Designing a minibinder against a DUF2383 domain protein

A tryptophan on one of the target's helices was the most distinctive residue of this site, its broad ring offering a hydrophobic surface among acidic neighbors. The target was a DUF2383 domain-containing protein from Sphingobacteriaceae, and the binder was a helical miniprotein of 68 residues.

Target sequence: MEQKRLIIKVQQLLSHSVLETDFYDRATDQIIAPELKSAFAKYLWIRGEHIVGIKTYLLRTNHKYELPSLSPLQNERLWNFFIESVNKKDNPAILNTGIRYVRLTLNRYNNALLFSGVADRVNGMLLRHFQEIQNILQEFSLMQNRRRVF

Starting binder: SIDEEFKRLIKAAKKLYKKSSGKSKELAQRLIELLEIAREMSKKEGSKEDLKLARRFLKAAEILIEAQ

This is the structural model for those sequences.
């Protein structure tokens, strides 16, 4: 029971992460400001590393990667805010859309961690991913506070 | 080909590693490691999802290398 629920949460996390990288991939193409573009690309890179780890875990436990029914509507709404901010050349607003997505990702990790025990092998991986994402969120927040860094 | 693009970016990341110190050197090392993993992912006859992910890794790595 607990193992099955954990696997479902990890699969949902993987599906969320794939949608996230699609958003950041498209977003990075639209960003002109070099520091902001590099920050988004760094996050995209780190999340790619996390996705490889999650897929490896699922394969080692004989579970297929299957996309759960996660709607892309969240990406569409965030994308509309993002592209509007790009059109206005509003770099703080562009960064804010990134921050909003990072927070959604942290919430997904928290959900998966609720079902993992300290003895589960996946627990250590999820905690490491969570900390790395928090570090990125802190970098984004510092960038947002510096004004005219862009 | 995608494999040739990976070879090119791995070479560029290794060059960055040699000329960098501190945090930049650490970043270059991580770039090399992930690019090699993504390259192996692209070689496996996997789903369209695996290929899309590998192309995203390539793009992100290129942006990061150019920013250094």
């Amino acid at each position: 029971m607990e193992q099955k629920r954990l696997i479902i949460k990890v699969q949902q996390l993987l599906s969320h992460s794939v949608l996230e990288t699609d958003f950041y991939d498209r977003a990075t193409d639209q960003i002109i400001a070099p520091e902001l573009k590099s920050a988004f690309a760094k996050y995209l890179w780190i999340r790619g590393e996390h996705i490889v780890g999650i897929k490896t875990y699922l394969l080692r436990t004989n579970h297929k990667y299957e996309l759960p029914s996660l709607s892309p509507l969240q990406n569409e709404r965030l994308w509309n805010f993002f592209i509007e901010s790009v059109n206005k050349k509003d770099n703080p607003a562009i960064l804010n859309t990134g921050i909003r997505y990072v927070r959604l990702t942290l919430n997904r990790y928290n959900n998966a961690l609720l079902f993992s025990g300290v003895a589960d092998r996946v627990n250590g991986m999820l905690l490491r991913h969570f900390q790395e994402i928090q570090n990125i969120l802190q970098e984004f927040s510092l960038m947002q506070n510096r004004r005219r860094v862009f | 080909s995608i494999d040739e693009e990976f070879k090119r970016l791995i070479k560029a990341a290794k060059k960055l590693y040699k000329k960098s110190s501190g945090k930049s050197k650490e970043l270059a090392q991580r770039l090399i490691e992930l690019l090699e993993i993504a390259r192996e992912m692209s070689k496996k006859e996997g789903s369209k999802e695996d290929l899309k992910l590998a192309r995203r890794f390539l793009k992100a790595a290129e942006i990061l290398i150019e920013a250094q």

That tryptophan, Trp45, began in contact with binder Leu31, Leu34 and Leu35 from the second helix and Ala60, Ala61 and Leu64 from the third. Around this cluster, binder Arg30, Arg56 and Lys59 formed salt bridges with target carboxylates. All structures and binding outcomes here were computed, not measured. Each design was built from and compared with the reference, the best binder so far, which at first was the starting sequence.

The first design had tyrosine in place of binder Arg30, which paired with target Glu49, and methionine in place of Ile63, which lay against target Lys37 and Ala41. The complex was predicted to form far less readily. No reliable pose emerged, so neither replacement could be singled out.

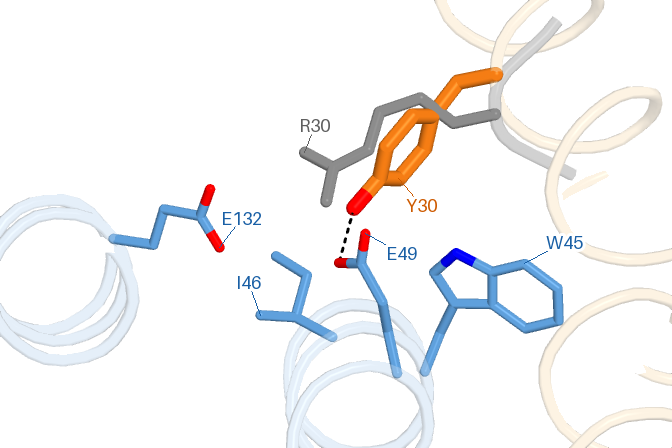
Tyrosine in place of binder Arg30 near target Trp45, Glu49 and Glu132, with the old side chain gray, the new one orange and target residues blue. Throughout, dashed lines are the polar contacts of just the one model drawn; some don't hold up in repeat predictions, and the text doesn't count them.

Next came lysine in place of Arg30, the partner of target Glu49, with alanine in place of binder Lys59, which bridged target Asp25 and Asp29. The modelled complex was likely looser than the reference. Lys30 only grazed target Trp45 and Glu49, and Ala59 hardly reached Asp25. Salt bridges had disappeared at both positions, and either loss could have mattered.

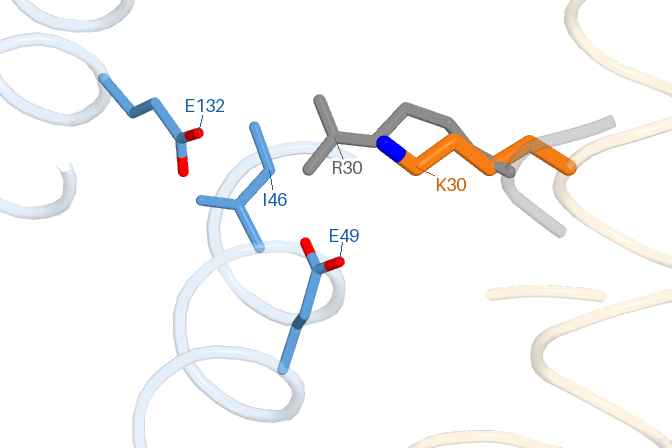
Lysine in place of binder Arg30, near target Ile46, Glu49 and Glu132.

Leucine in place of Lys59 tested the partner of those two aspartates on its own. Predicted affinity went down, and the binder could not be placed with confidence. Leucine, like alanine, cannot pair with a carboxylate, which suggested that this patch needed the positive charge.

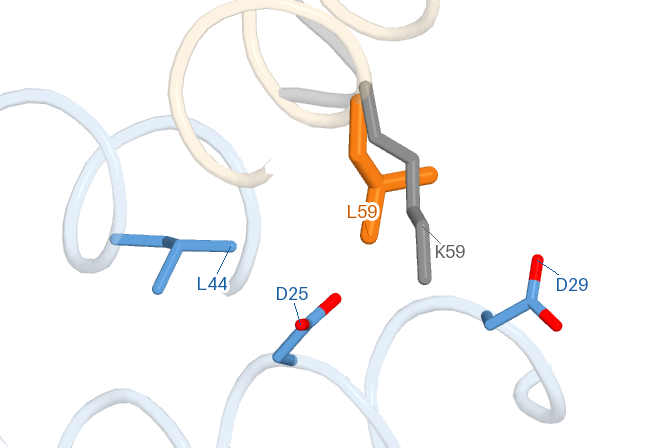
Leucine in place of binder Lys59, near target Asp25, Asp29 and Leu44.

Another design combined glutamine in place of Arg30, again the partner of target Glu49, with serine in place of the binder's own Glu49, which brushed target Leu67. The complex was expected to form about as readily, and the reference stayed. Gln30 rested against target Trp45, Ser49 hydrogen-bonded to target Lys55, and binder Arg56 gained a salt bridge to Asp25. These contacts may have offset the lost ion pair.

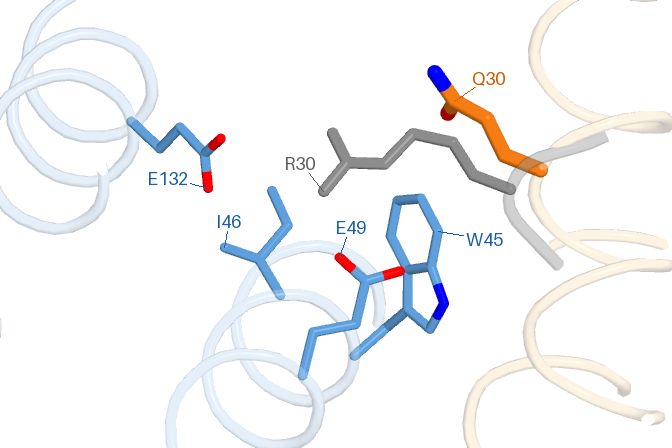
Glutamine in place of binder Arg30, near target Trp45, Glu49 and Glu132.

Proline was then put in place of binder Ile37, a second-helix residue in faint contact with target Val52. The computed complex was likely no different in strength, and the replacement was not kept. Pro37 made no persistent target contact. There was little to lose here, although the contacts did not explain why a helix-breaking residue was tolerated.

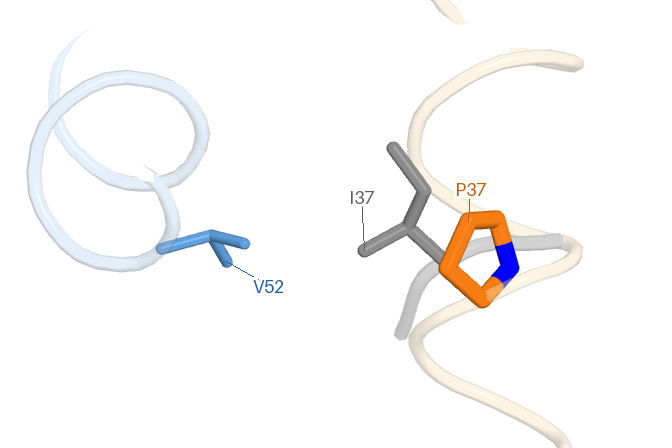
Proline in place of binder Ile37, near target Val52.

With leucine in place of Arg30, the salt bridge to target Glu49 was probed alone. Affinity fell in the prediction, which gave no dependable pose. A purely hydrophobic side chain probably suited this acidic edge poorly, whereas polar glutamine had been tolerated, at least alongside Ser49.

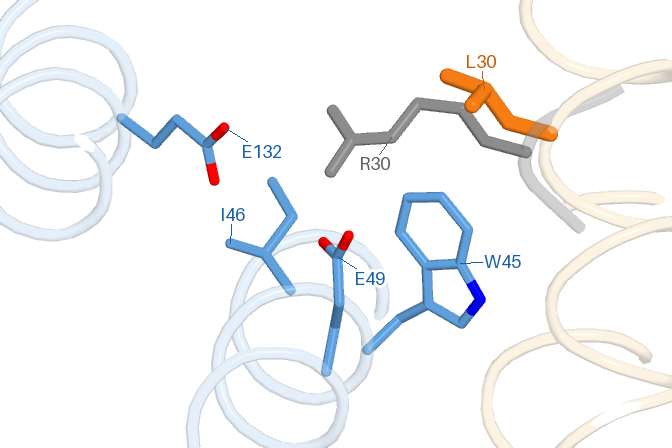
Leucine in place of binder Arg30, near target Trp45, Glu49 and Glu132.

The following design had tyrosine in place of binder Leu34, which touched target Trp45 and Glu49. The complex was predicted to form far more readily, and this became the reference. Tyr34 kept both partners, while binder Arg30, Met41 and Glu49 added packing against target Glu49, Lys55 and Leu67, respectively. An aromatic ring with a polar tip plausibly fitted this boundary between an indole and a carboxylate better than leucine did.

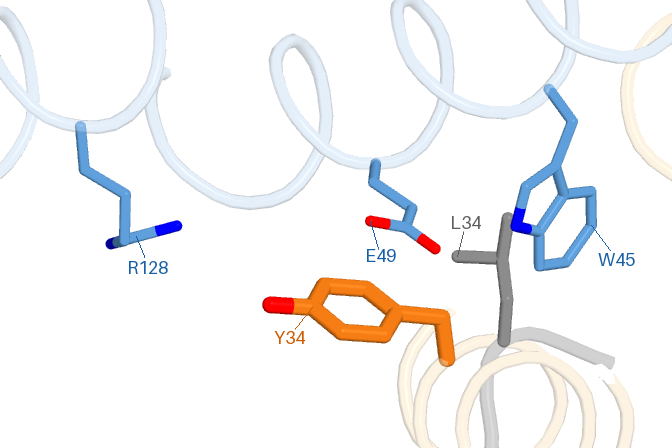
Tyrosine in place of binder Leu34, near target Trp45, Glu49 and Arg128.

Phenylalanine was tried in place of binder Leu31, another neighbor of target Trp45. The modelled complex was much looser than the reference. Phe31 had no lasting hold on the target, binder Leu35 left Trp45, and Arg30 lost a salt bridge that it made to target Glu132 in the reference. The larger ring seemed to have shifted the second helix.

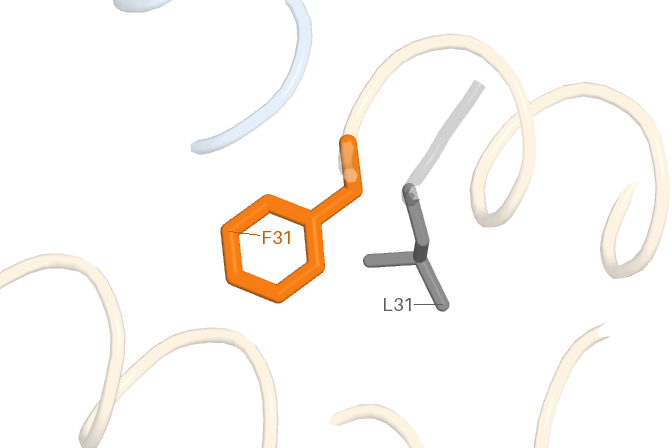
Phenylalanine in place of binder Leu31, with the old binder overlaid on the new pose and no target residue near enough to draw.

Two lysines went into the third helix, one in place of Arg56, which bridged target Asp22 and Asp25 and touched Thr21 and Leu70, and one in place of Ala61, which lay against Trp45. Expected affinity went down sharply. Lys56 kept only the Asp22 bridge, Lys61 still met the tryptophan, and binder Tyr34 lost target Trp45 and Glu49. Weaker ion pairing, crowding at the ring or both could have been responsible.

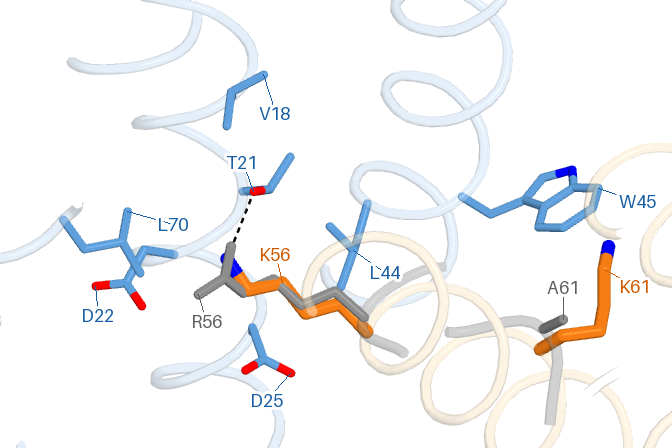
Lysines in place of binder Arg56 and Ala61, near target Thr21, Asp22, Asp25 and Trp45.

Histidine in place of Tyr34, which contacted target Trp45 and Glu49, was paired with tyrosine in place of Leu35, also against Trp45. The complex formed less readily in the model. His34 kept both partners, reached target Val52 and hydrogen-bonded to Glu49, but Tyr35 made no stable contact and binder Arg30 lost Glu132. The new hydrogen bond apparently did not compensate, though the two replacements could not be separated.

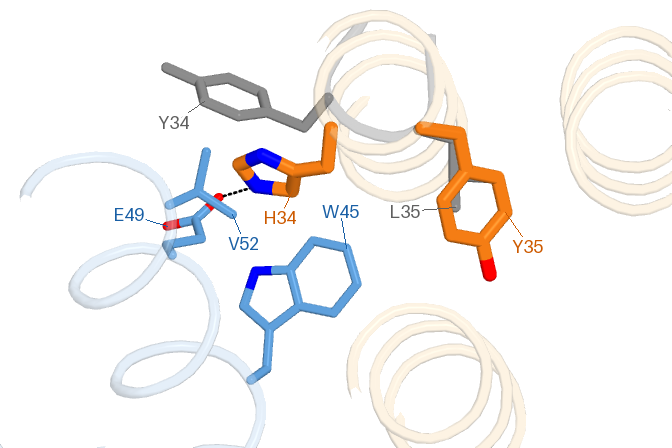
Histidine in place of binder Tyr34 and tyrosine in place of Leu35, with the old binder overlaid on the new pose, near target Trp45, Glu49 and Val52.

Leucine then went in place of Ile63, which in this reference sat against target Ala41. The predicted complex was tighter, and it became the reference. Leu63 touched the same alanine, binder Glu49 gained target Ser69, and Arg56 lost its bridge to Asp25. These changes did not account for the gain; leucine's greater preference for helices may have helped.

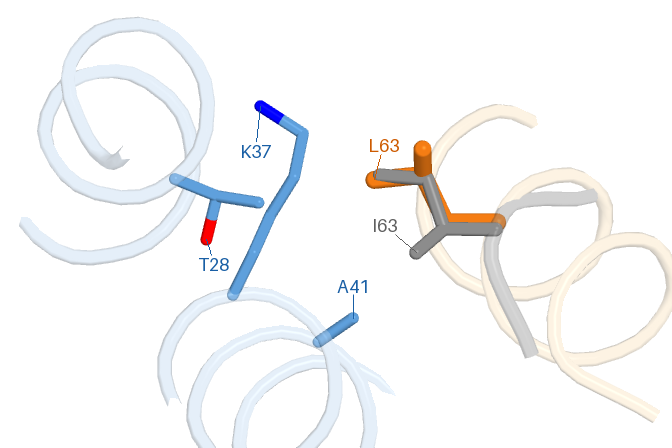
Leucine in place of binder Ile63, near target Thr28, Lys37 and Ala41.

Glycine in place of Leu31, against target Trp45, came with proline in place of Leu63, against Ala41. Computed affinity dropped steeply. Pro63 still touched Ala41, but Gly31 scarcely met the tryptophan, and binder Tyr34 and Leu35 both lost it. Each new residue tends to destabilize helices, and glycine also removed hydrophobic surface, so either might have contributed.

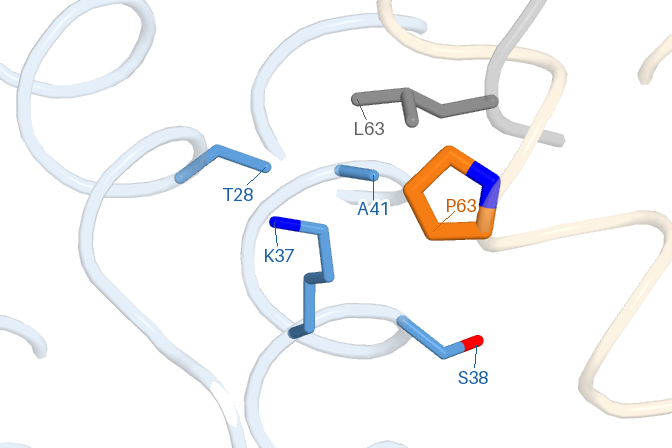
Proline in place of binder Leu63, near target Lys37, Ser38 and Ala41.

Serine was put in place of binder Met41, which reached target Val52 and Lys55. The complex was expected to form less readily. Ser41 made no sustained contact, binder Leu35 came away from Trp45, and binder Glu45 lost a salt bridge to target Lys55. Serine was probably too short and polar to support this end of the second helix.

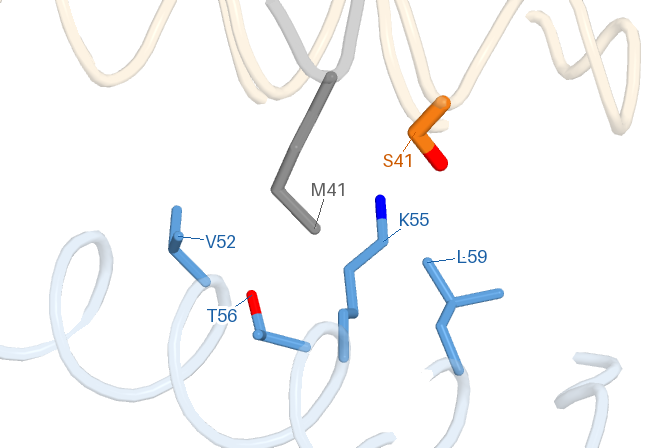
Serine in place of binder Met41, near target Val52, Lys55 and Leu59.

Phenylalanine in place of Leu31, beside target Trp45, returned with isoleucine in place of Tyr34, which now spanned target Trp45, Glu49 and Val52. The modelled complex was far looser than the reference. Both new residues retained those partners, yet binder Leu35 again lost Trp45 and Arg30 lost Glu132. This echoed the earlier Phe31 design, although removing the tyrosine may have added to the cost.

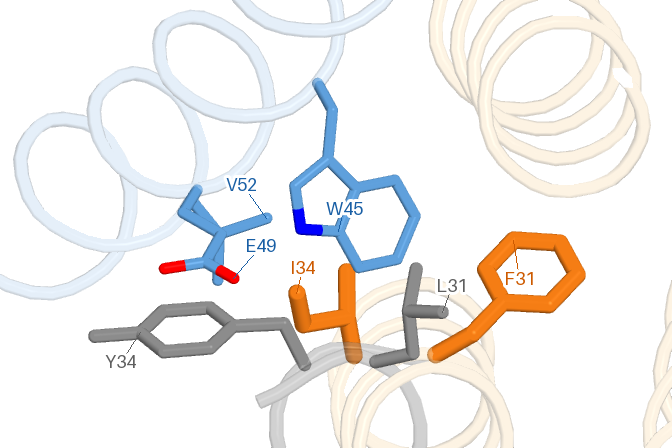
Phenylalanine in place of binder Leu31 and isoleucine in place of Tyr34, near target Trp45, Glu49 and Val52.

Serine in place of binder Glu49, which touched target Leu67 and Ser69, was combined with methionine in place of Phe57, which covered target Trp45, Gly48 and Glu49. Predicted affinity went up, and both were carried into a new reference. Binder Ser49 and Ser47 hydrogen-bonded to target Glu66, Met57 lay across Trp45, Gly48 and Val52, and Arg56 regained its Asp25 bridge. Removing a negative charge near Glu66 may have helped, as may methionine's flexibility, but neither was tested alone.

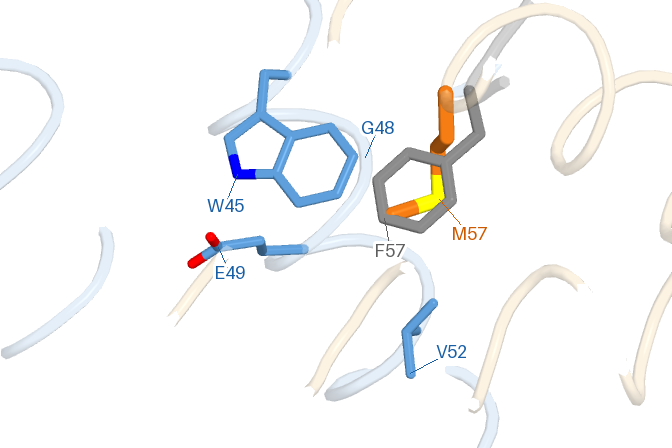
Methionine in place of binder Phe57, near target Trp45, Gly48, Glu49 and Val52.

Phenylalanine was then put in place of Ala61, the small third-helix residue against target Trp45. The complex was predicted to form much less readily. Phe61 touched the ring, but binder Leu35, Ile37 and Arg30 lost target Trp45, Val52 and Glu132, respectively. Taken with the Lys61 design, this suggested little room for a large side chain.

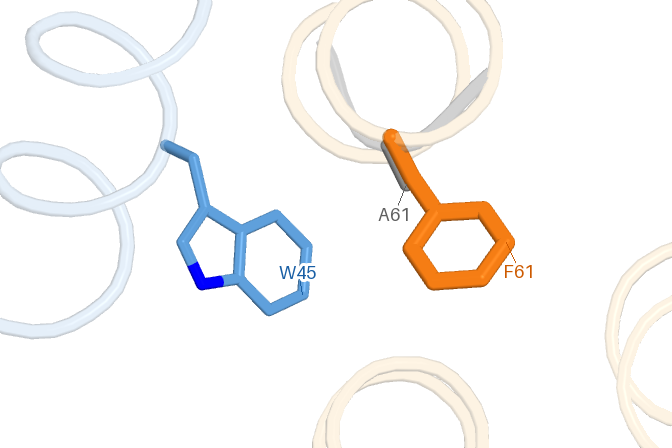
Phenylalanine in place of binder Ala61, beside target Trp45.

The best design overall carried Tyr34, Ser49, Met57 and Leu63. Its interface was modelled with confidence, and it was predicted to bind far better than the starting binder.

Final binder: SIDEEFKRLIKAAKKLYKKSSGKSKELAQRLIEYLEIAREMSKKEGSKSDLKLARRMLKAAELLIEAQ

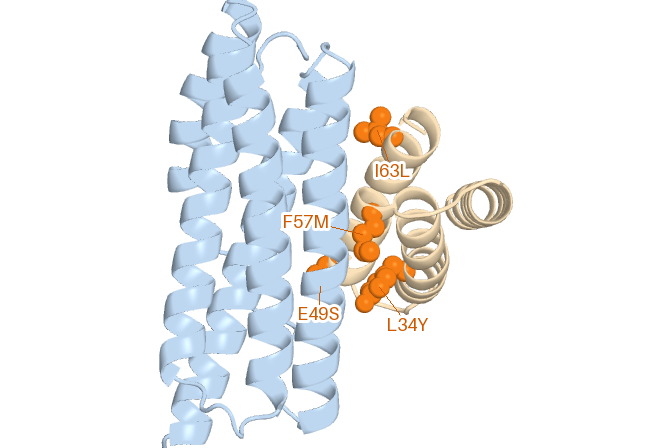
The whole final complex, with the target pale blue, the binder pale orange and the side chains that differ from the start as orange spheres.

The predictions favored a close hydrophobic fit around target Trp45, with leucines at binder positions 31, 35 and 64, small alanines at 60 and 61, and above all tyrosine at 34. Leucine at 63 suited target Ala41, and methionine at 57 was favored together with serine at 49, near target Glu66. Methionine was preferred to serine at 41, although its direct contacts had faded in the final model. The acidic rim was best served by binder Arg30 toward target Glu49 and Glu132, Arg56 toward Asp22 and Asp25, and Lys59 toward Asp25 and Asp29. The predictions argued against bulky rings at binder 31 and 61, hydrophobic replacements at 30 and 59, and the combination of glycine at 31 with proline at 63.